The target is an ArnR1-like winged helix-turn-helix domain-containing protein from unclassified Candidatus Bathyarchaeota.

Target sequence: MEYERLTGRRGFLEIAESVLLSVGEGKRKTHIMYAANLNWKQLSRYLGFLERKGFIKHSDSNDVYELTDKGVRLLEVCRELRKLLS

Starting nanobody, numbered sequentially along the chain: DVQLVESGGGLVQPGGSLRLSCAASGFTSSIKTMGWFRQAPGKEREFIGAIYVSLGTIFYAVSEWGRFTISRDNSKNTLYLQMNSLRPEDTAVYYCAARLSFSNVRSLNYDYWGQGTLVTVSS

Folding the sequences together gives this model.
């Protein structure tokens, strides 16, 4: 179950899933960073990518994001892939 | 519009269990998120957990870890809260809520709320 982290190739989907769940819970950036085990530069890259592709959007606060319908679909894909790799 | 009706509240002894139900009716196809909240006397309304309806993804408040389980019956548009190992501090009015978006599940900005069902945990 840990081989995904060792190869690095499945790291994006695992990290994206963690970030998307944290966004759904309303966690601020710092709590997302800890939950996804990212440093600040990595978190900024993931959040930037997810926002540009329309998976998340800013709420009225700088530290708070919301999932879009597209983002919820990505979360579903990530969870289904995790099930297949278990 | 959406209507939410909670049921299953009552008096229970410490250590006991209750299963709450929330029946949704009306324009339920638009519901994206359903959640459970509670409000003890003199306290603010508190998030328990929520579900993304289409995915079945469930979110729980950390403080309720392991004792409470959320489930949903899609065929009946009914959300359930199974509460085990109940304690006197669980005494509260329990509210069901529904939202037409996937925003912050912990926020009180839900579009529809039930009237609540009272749970009393006492010897």

All structures and effects on binding described here are computed predictions, not measurements.

Q: What do p.Leu55Gln in CDR2 and p.Val105Pro in CDR3 do to the starting nanobody?

A: They are predicted to destabilize the complex. Originally, Leu55 rests against target Val72, Leu75 and Glu76, and Val105 shares a backbone hydrogen bond with target Gly24. Polar glutamine or backbone-restricting proline could disturb these contacts, but the mutant cannot be placed reliably.

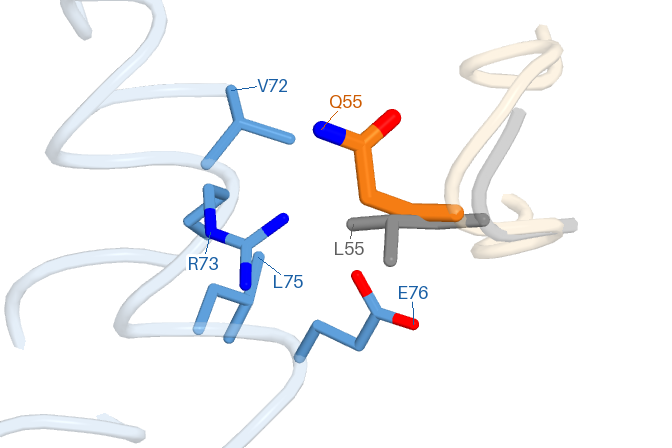
Binder p.Leu55Gln on the earlier pose near target Val72, Leu75 and Glu76, with the old side chain gray, the new orange and the target blue. Each close-up shows one of several predicted models, with close polar atoms joined by dashes; only those that persist from model to model count as bonds in the text.

Q: What if p.Val105Pro comes with p.Phe59Met in CDR2 and p.Phe102Ile in CDR3?

A: The modelled interaction gets weaker, and the pose is uncertain. The mutant gives up two aromatic rings: Phe59, against target Gly24 and Glu25, and Phe102, against target Asp69 and Val72. Proline again arrives with other substitutions, so it cannot be singled out.

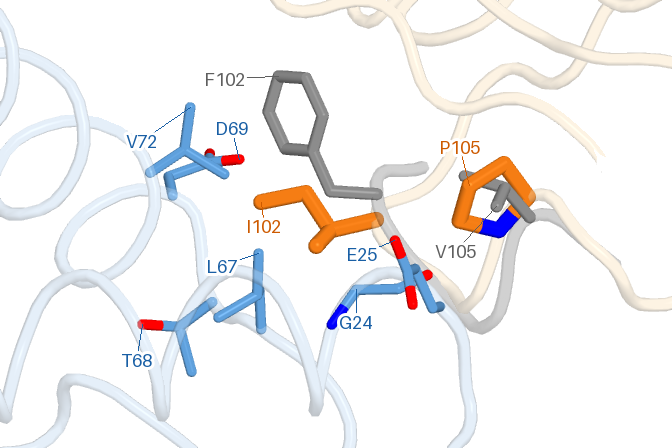
Binder p.Phe102Ile and p.Val105Pro on the earlier pose, near target Gly24, Asp69 and Val72.

Q: How does p.Thr57Arg in CDR2 fare?

A: The predicted effect is neutral, so the start remains the running best. Thr57 only grazes target Leu21 and Arg79, perhaps leaving little to lose. Arginine's contacts are unresolved.

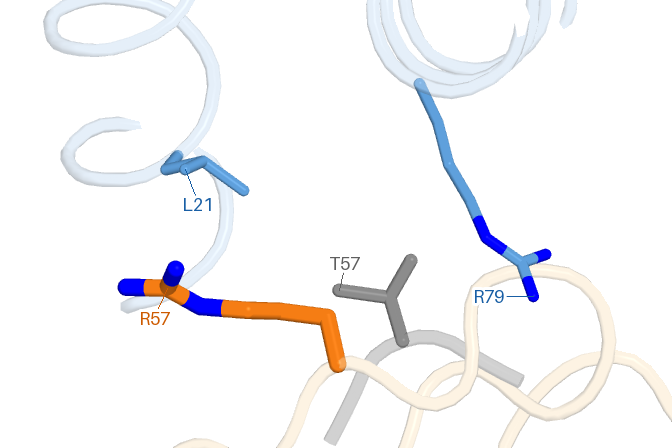
Binder p.Thr57Arg beside target Leu21 and Arg79.

Q: Does swapping isomers with p.Leu55Ile matter?

A: The modelled interface improves greatly, and this becomes the running best. Isoleucine meets the same target helix residues, Val72, Leu75 and Glu76, while binder Tyr52 gains contact with target Leu75. Branching nearer the backbone may fit this surface more snugly.

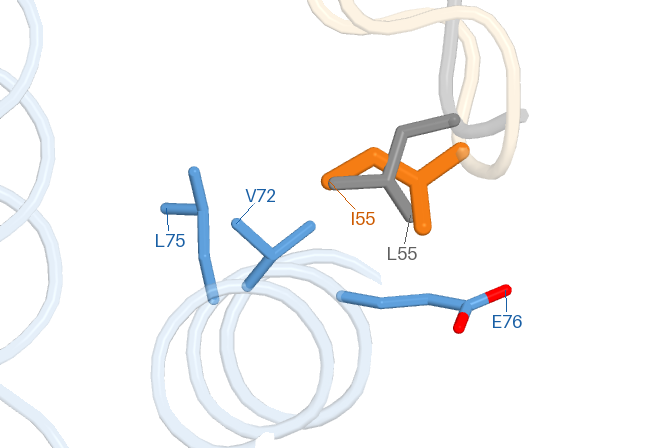
Binder p.Leu55Ile beside target Val72, Leu75 and Glu76.

Q: What follows from adding a hydroxyl with p.Phe59Tyr?

A: The mutant is far less likely to bind, by the model. Phe59 lies against target Leu21, Gly24 and Glu25, where a hydroxyl may lack room or a partner. Without a dependable pose, that remains an inference.

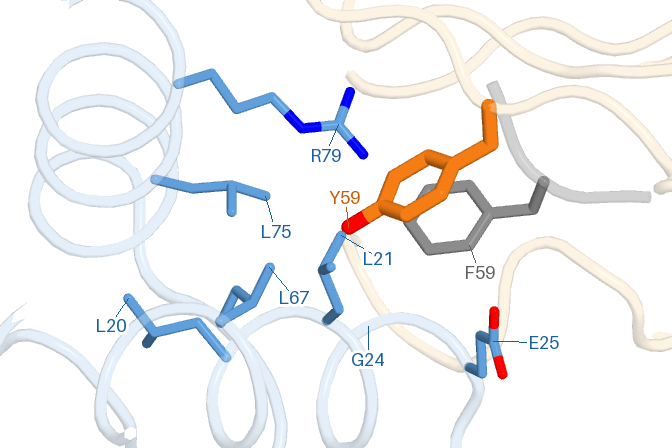
Binder p.Phe59Tyr near target Leu21, Gly24 and Glu25.

Q: How do p.Thr57Val and p.Phe102Tyr fare together?

A: They are predicted to stabilize the complex, and both are kept. Replacing threonine's hydroxyl with a methyl turns glancing contact into packing against target Leu75 and Arg79, plausibly suiting their hydrocarbon portions. Tyr102 retains the ring's contacts with target Leu67, Asp69 and Val72. This mutant does not separate the two contributions.

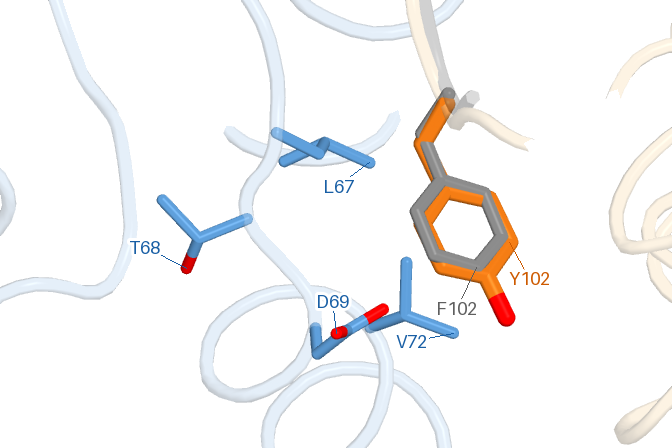
Binder p.Phe102Tyr beside target Leu67, Asp69 and Val72.

Q: What happens with p.Asn104Gln, p.Val105Tyr and p.Arg106Lys in CDR3?

A: The modelled interface deteriorates sharply, leaving no trustworthy pose. In the running best, these positions follow the target's Gly24 to Gly26 stretch, with Val105 supplying the backbone hydrogen bond. Larger side chains at 104 and 105 might prevent that close approach.

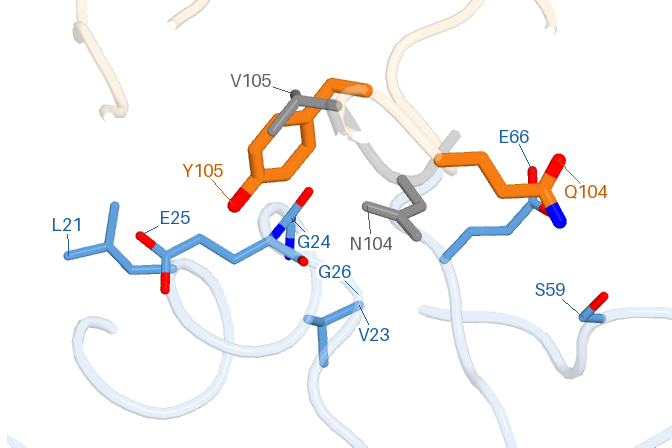
Binder p.Asn104Gln and p.Val105Tyr on the earlier pose, near target Gly24, Glu25 and Gly26.

Q: What about the neighbouring p.Ser103Pro?

A: The predicted effect is strongly negative. Serine's hydrogen bond to target Glu66 disappears, proline merely brushes target Gly24, and binder Tyr52 loses target Leu75. Proline cannot donate hydrogen bonds and may also reshape the loop.

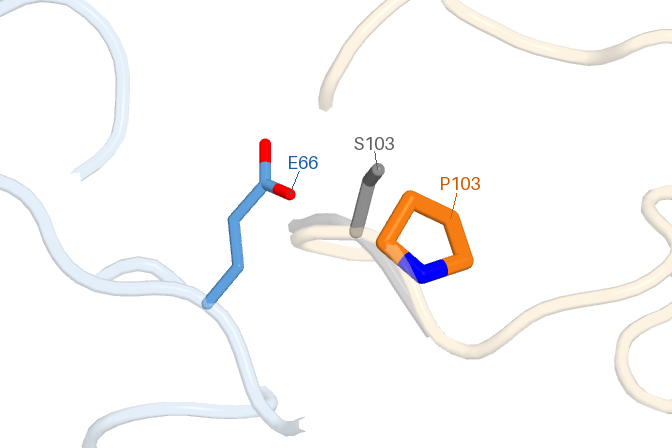
Binder p.Ser103Pro beside target Glu66.

Q: What does p.Val105Met do alone?

A: The modelled interaction gets weaker. The binder shifts, exchanging the backbone bond to target Gly24 for slight contact with target Glu66. Binder Lys32 in CDR1 loses its salt bridge to target Asp69. New contacts, including binder Ser54 with target Glu76, apparently do not compensate.

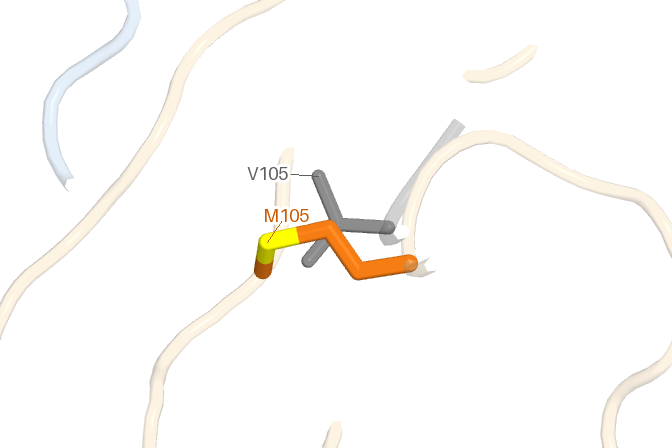
Binder p.Val105Met, with the old binder laid onto the new pose and no target residue close enough to draw.

Q: What comes of combining p.Phe59Val with p.Arg99Lys and p.Tyr102Phe in CDR3?

A: The modelled interface improves, and all three enter the running best. The pose shifts. The smaller Val59 keeps only target Glu25, Phe102 gains a backbone hydrogen bond to target Asp69 while leaving Leu67, and position 99 still has no steady contact.

Elsewhere, binder Ser54 hydrogen-bonds to target Glu76, binder Tyr52 trades target Leu75 for Gly24, binder Val57 leaves target Arg79, and binder Lys32 loses its salt bridge. The gain may reflect this whole rearrangement, and no single substitution can claim it.

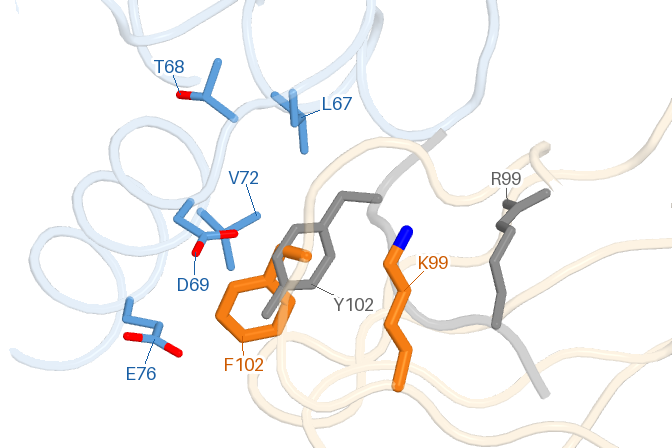
Binder p.Tyr102Phe and p.Arg99Lys with target Asp69, Val72 and Glu76.

Q: How does the shifted interface respond to p.Val57Tyr?

A: The substitution is predicted to destabilize the complex greatly. Val57 now sits against target Gly24 and Glu25, whereas tyrosine contacts target Leu21 and Glu25. A compact side chain probably nestles better beside the glycine.

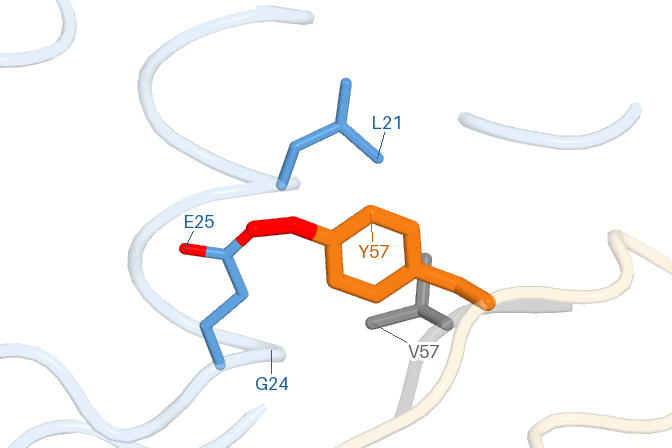
Binder p.Val57Tyr beside target Leu21, Gly24 and Glu25.

Q: What does p.Phe102Tyr do on its own?

A: The modelled interaction is essentially unchanged, and phenylalanine stays. Both rings lie against target Asp69 and Val72, with the same backbone hydrogen bond to Asp69. The hydroxyl seems dispensable here, suggesting that the earlier gains owe more to the accompanying substitutions.

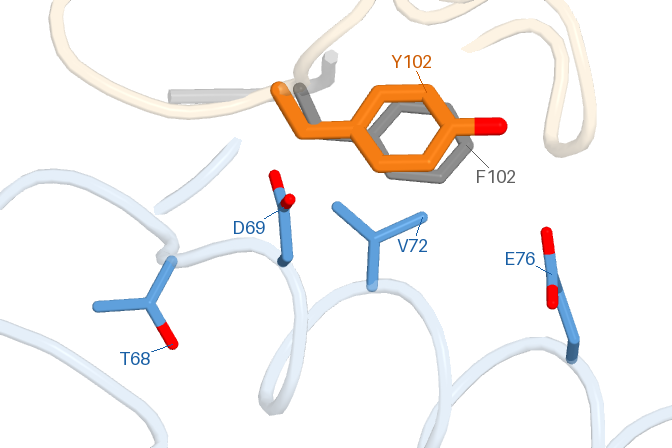
Binder p.Phe102Tyr beside target Thr68, Asp69 and Val72.

Q: What if p.Ser101Gly removes a CDR3 side chain?

A: The predicted effect is negative. Either residue only skims target Asp69, so the contacts do not explain it. Glycine may make the loop too flexible.

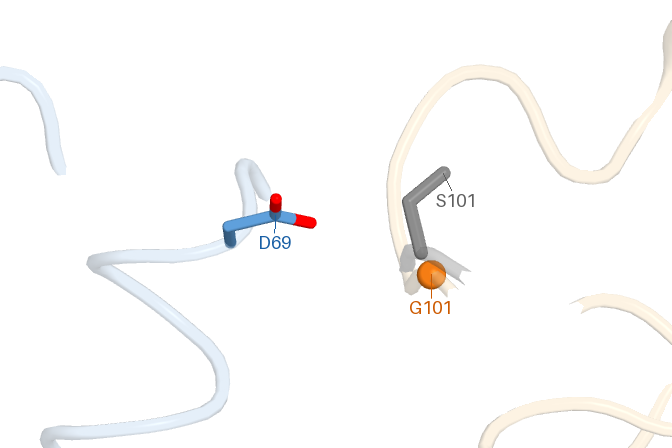
Binder p.Ser101Gly near target Asp69.

Q: How does a mutant carrying p.Tyr52His, p.Ile58Lys and p.Ser101His compare?

A: By the model, it is much less likely to bind. In CDR2, Tyr52 spans target Gly24, Leu67 and Val72, but histidine reaches only Val72, and binder Val57 loses target Glu25. Positions 58 and 101 stay marginal. The smaller ring at 52 is a plausible cause, though it is not tested alone.

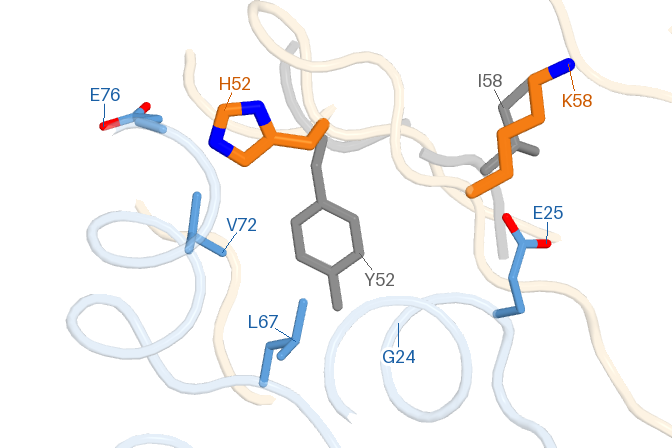
Binder p.Tyr52His and p.Ile58Lys near target Gly24, Glu25, Leu67 and Val72.

Q: And p.Ser101Arg?

A: The modelled interaction gets stronger, and arginine joins the running best. Its contact with target Asp69 is as slight as serine's. Attraction between opposite charges could contribute, but no salt bridge appears to explain the gain.

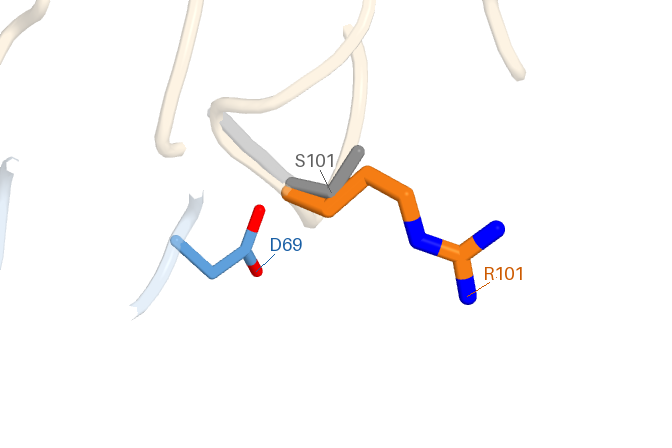
Binder p.Ser101Arg near target Asp69.

Q: What is the effect of p.Arg106Tyr?

A: The modelled interface deteriorates severely. In the running best, Arg106 forms a salt bridge with Glu66 on a target strand. Neutral tyrosine cannot replace that pairing, which may explain the loss, although the mutant's placement is uncertain.

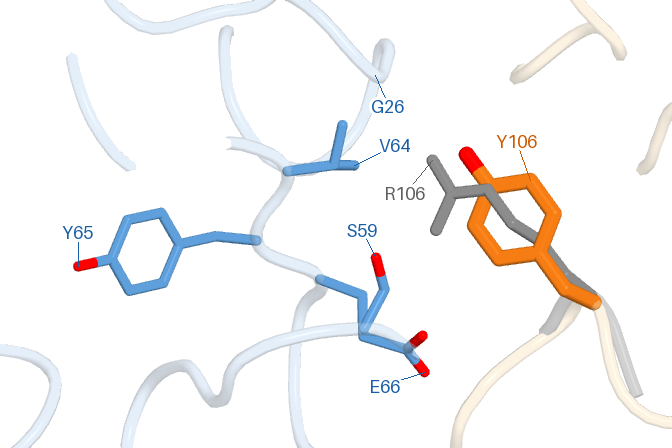
Binder p.Arg106Tyr on the earlier pose, near target Val64, Tyr65 and Glu66.

Q: What results from p.Ser54Thr in CDR2 with p.Ser103Asp in CDR3?

A: The predicted effect is strongly negative. Thr54 preserves serine's hydrogen bonds to target Glu76 and Arg79. Asp103 keeps the backbone bond to target Asp69, but replaces serine's side-chain bond with a nearby like charge. Repulsion is the likelier explanation, though neither substitution is isolated.

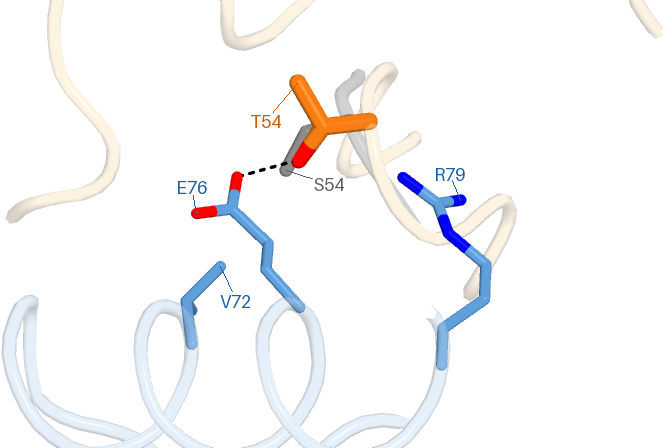
Binder p.Ser54Thr beside target Val72, Glu76 and Arg79.

Q: Where do p.Tyr52Lys, p.Ile55Ala and p.Arg101His lead?

A: The modelled interaction gets far weaker, and no reliable pose emerges. Tyr52 and Ile55 both cover target Val72, so a charged lysine and a short alanine probably strip away nonpolar packing. Losing binder Arg101 may add to the cost.

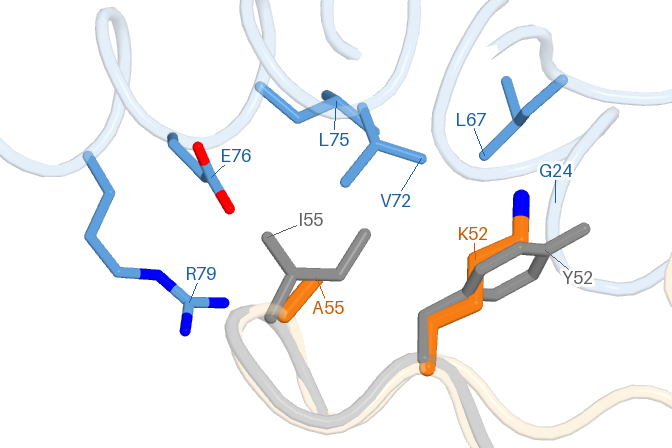
Binder p.Tyr52Lys and p.Ile55Ala on the earlier pose, near target Leu67, Val72 and Leu75.

Q: What does restoring leucine with p.Ile55Leu do in this setting?

A: It is predicted to destabilize the complex greatly. Leucine still meets target Val72, Leu75 and Glu76, even adding a backbone hydrogen bond to Arg79, but binder Asn104 loses its backbone bond to target Glu66. Side-chain shape in CDR2 may thus influence how CDR3 sits.

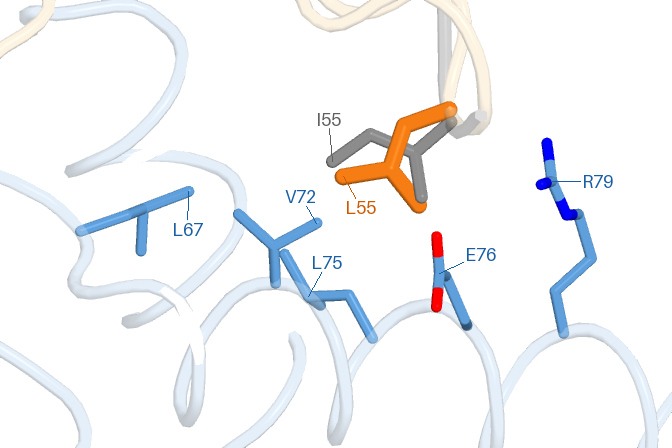
Binder p.Ile55Leu beside target Val72, Leu75, Glu76 and Arg79.

The overall best carries p.Leu55Ile, p.Thr57Val, p.Phe59Val, p.Arg99Lys and p.Ser101Arg. By the model, it is far more likely to bind than the start, and its interface is predicted with confidence.

Final sequence: DVQLVESGGGLVQPGGSLRLSCAASGFTSSIKTMGWFRQAPGKEREFIGAIYVSIGVIVYAVSEWGRFTISRDNSKNTLYLQMNSLRPEDTAVYYCAAKLRFSNVRSLNYDYWGQGTLVTVSS

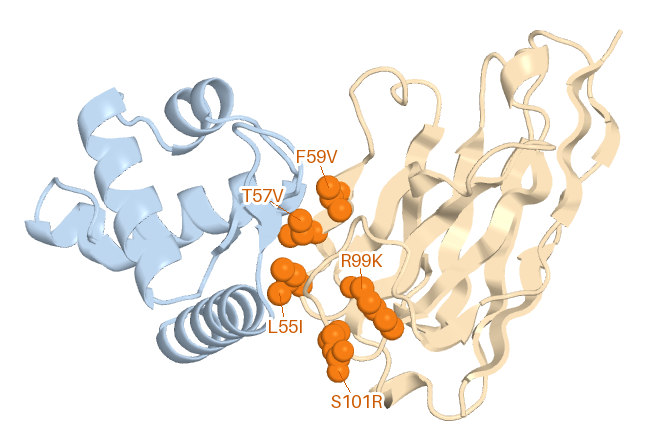
The final complex, with the target pale blue, the binder pale orange and side chains that differ from the start as orange spheres.

Against this target, the predictions favor well-fitted nonpolar contact around its Val72. The binder supplies this with Tyr52, phenylalanine or tyrosine at 102 and, most clearly, isoleucine rather than leucine at 55. Compact valines at binder positions 57 and 59 sit against target Glu25.

Around that core, the predictions favor polar partners for the target's acidic residues: binder Ser54 for Glu76, Ser103 for Asp69, and Arg106 and the Asn104 backbone for Glu66. They also prefer arginine at binder position 101, despite its scant contact. They disfavor tyrosine at binder positions 57, 59 and 106, glycine at 101, proline at 103 and methionine at 105, and probably a negative charge facing target Asp69.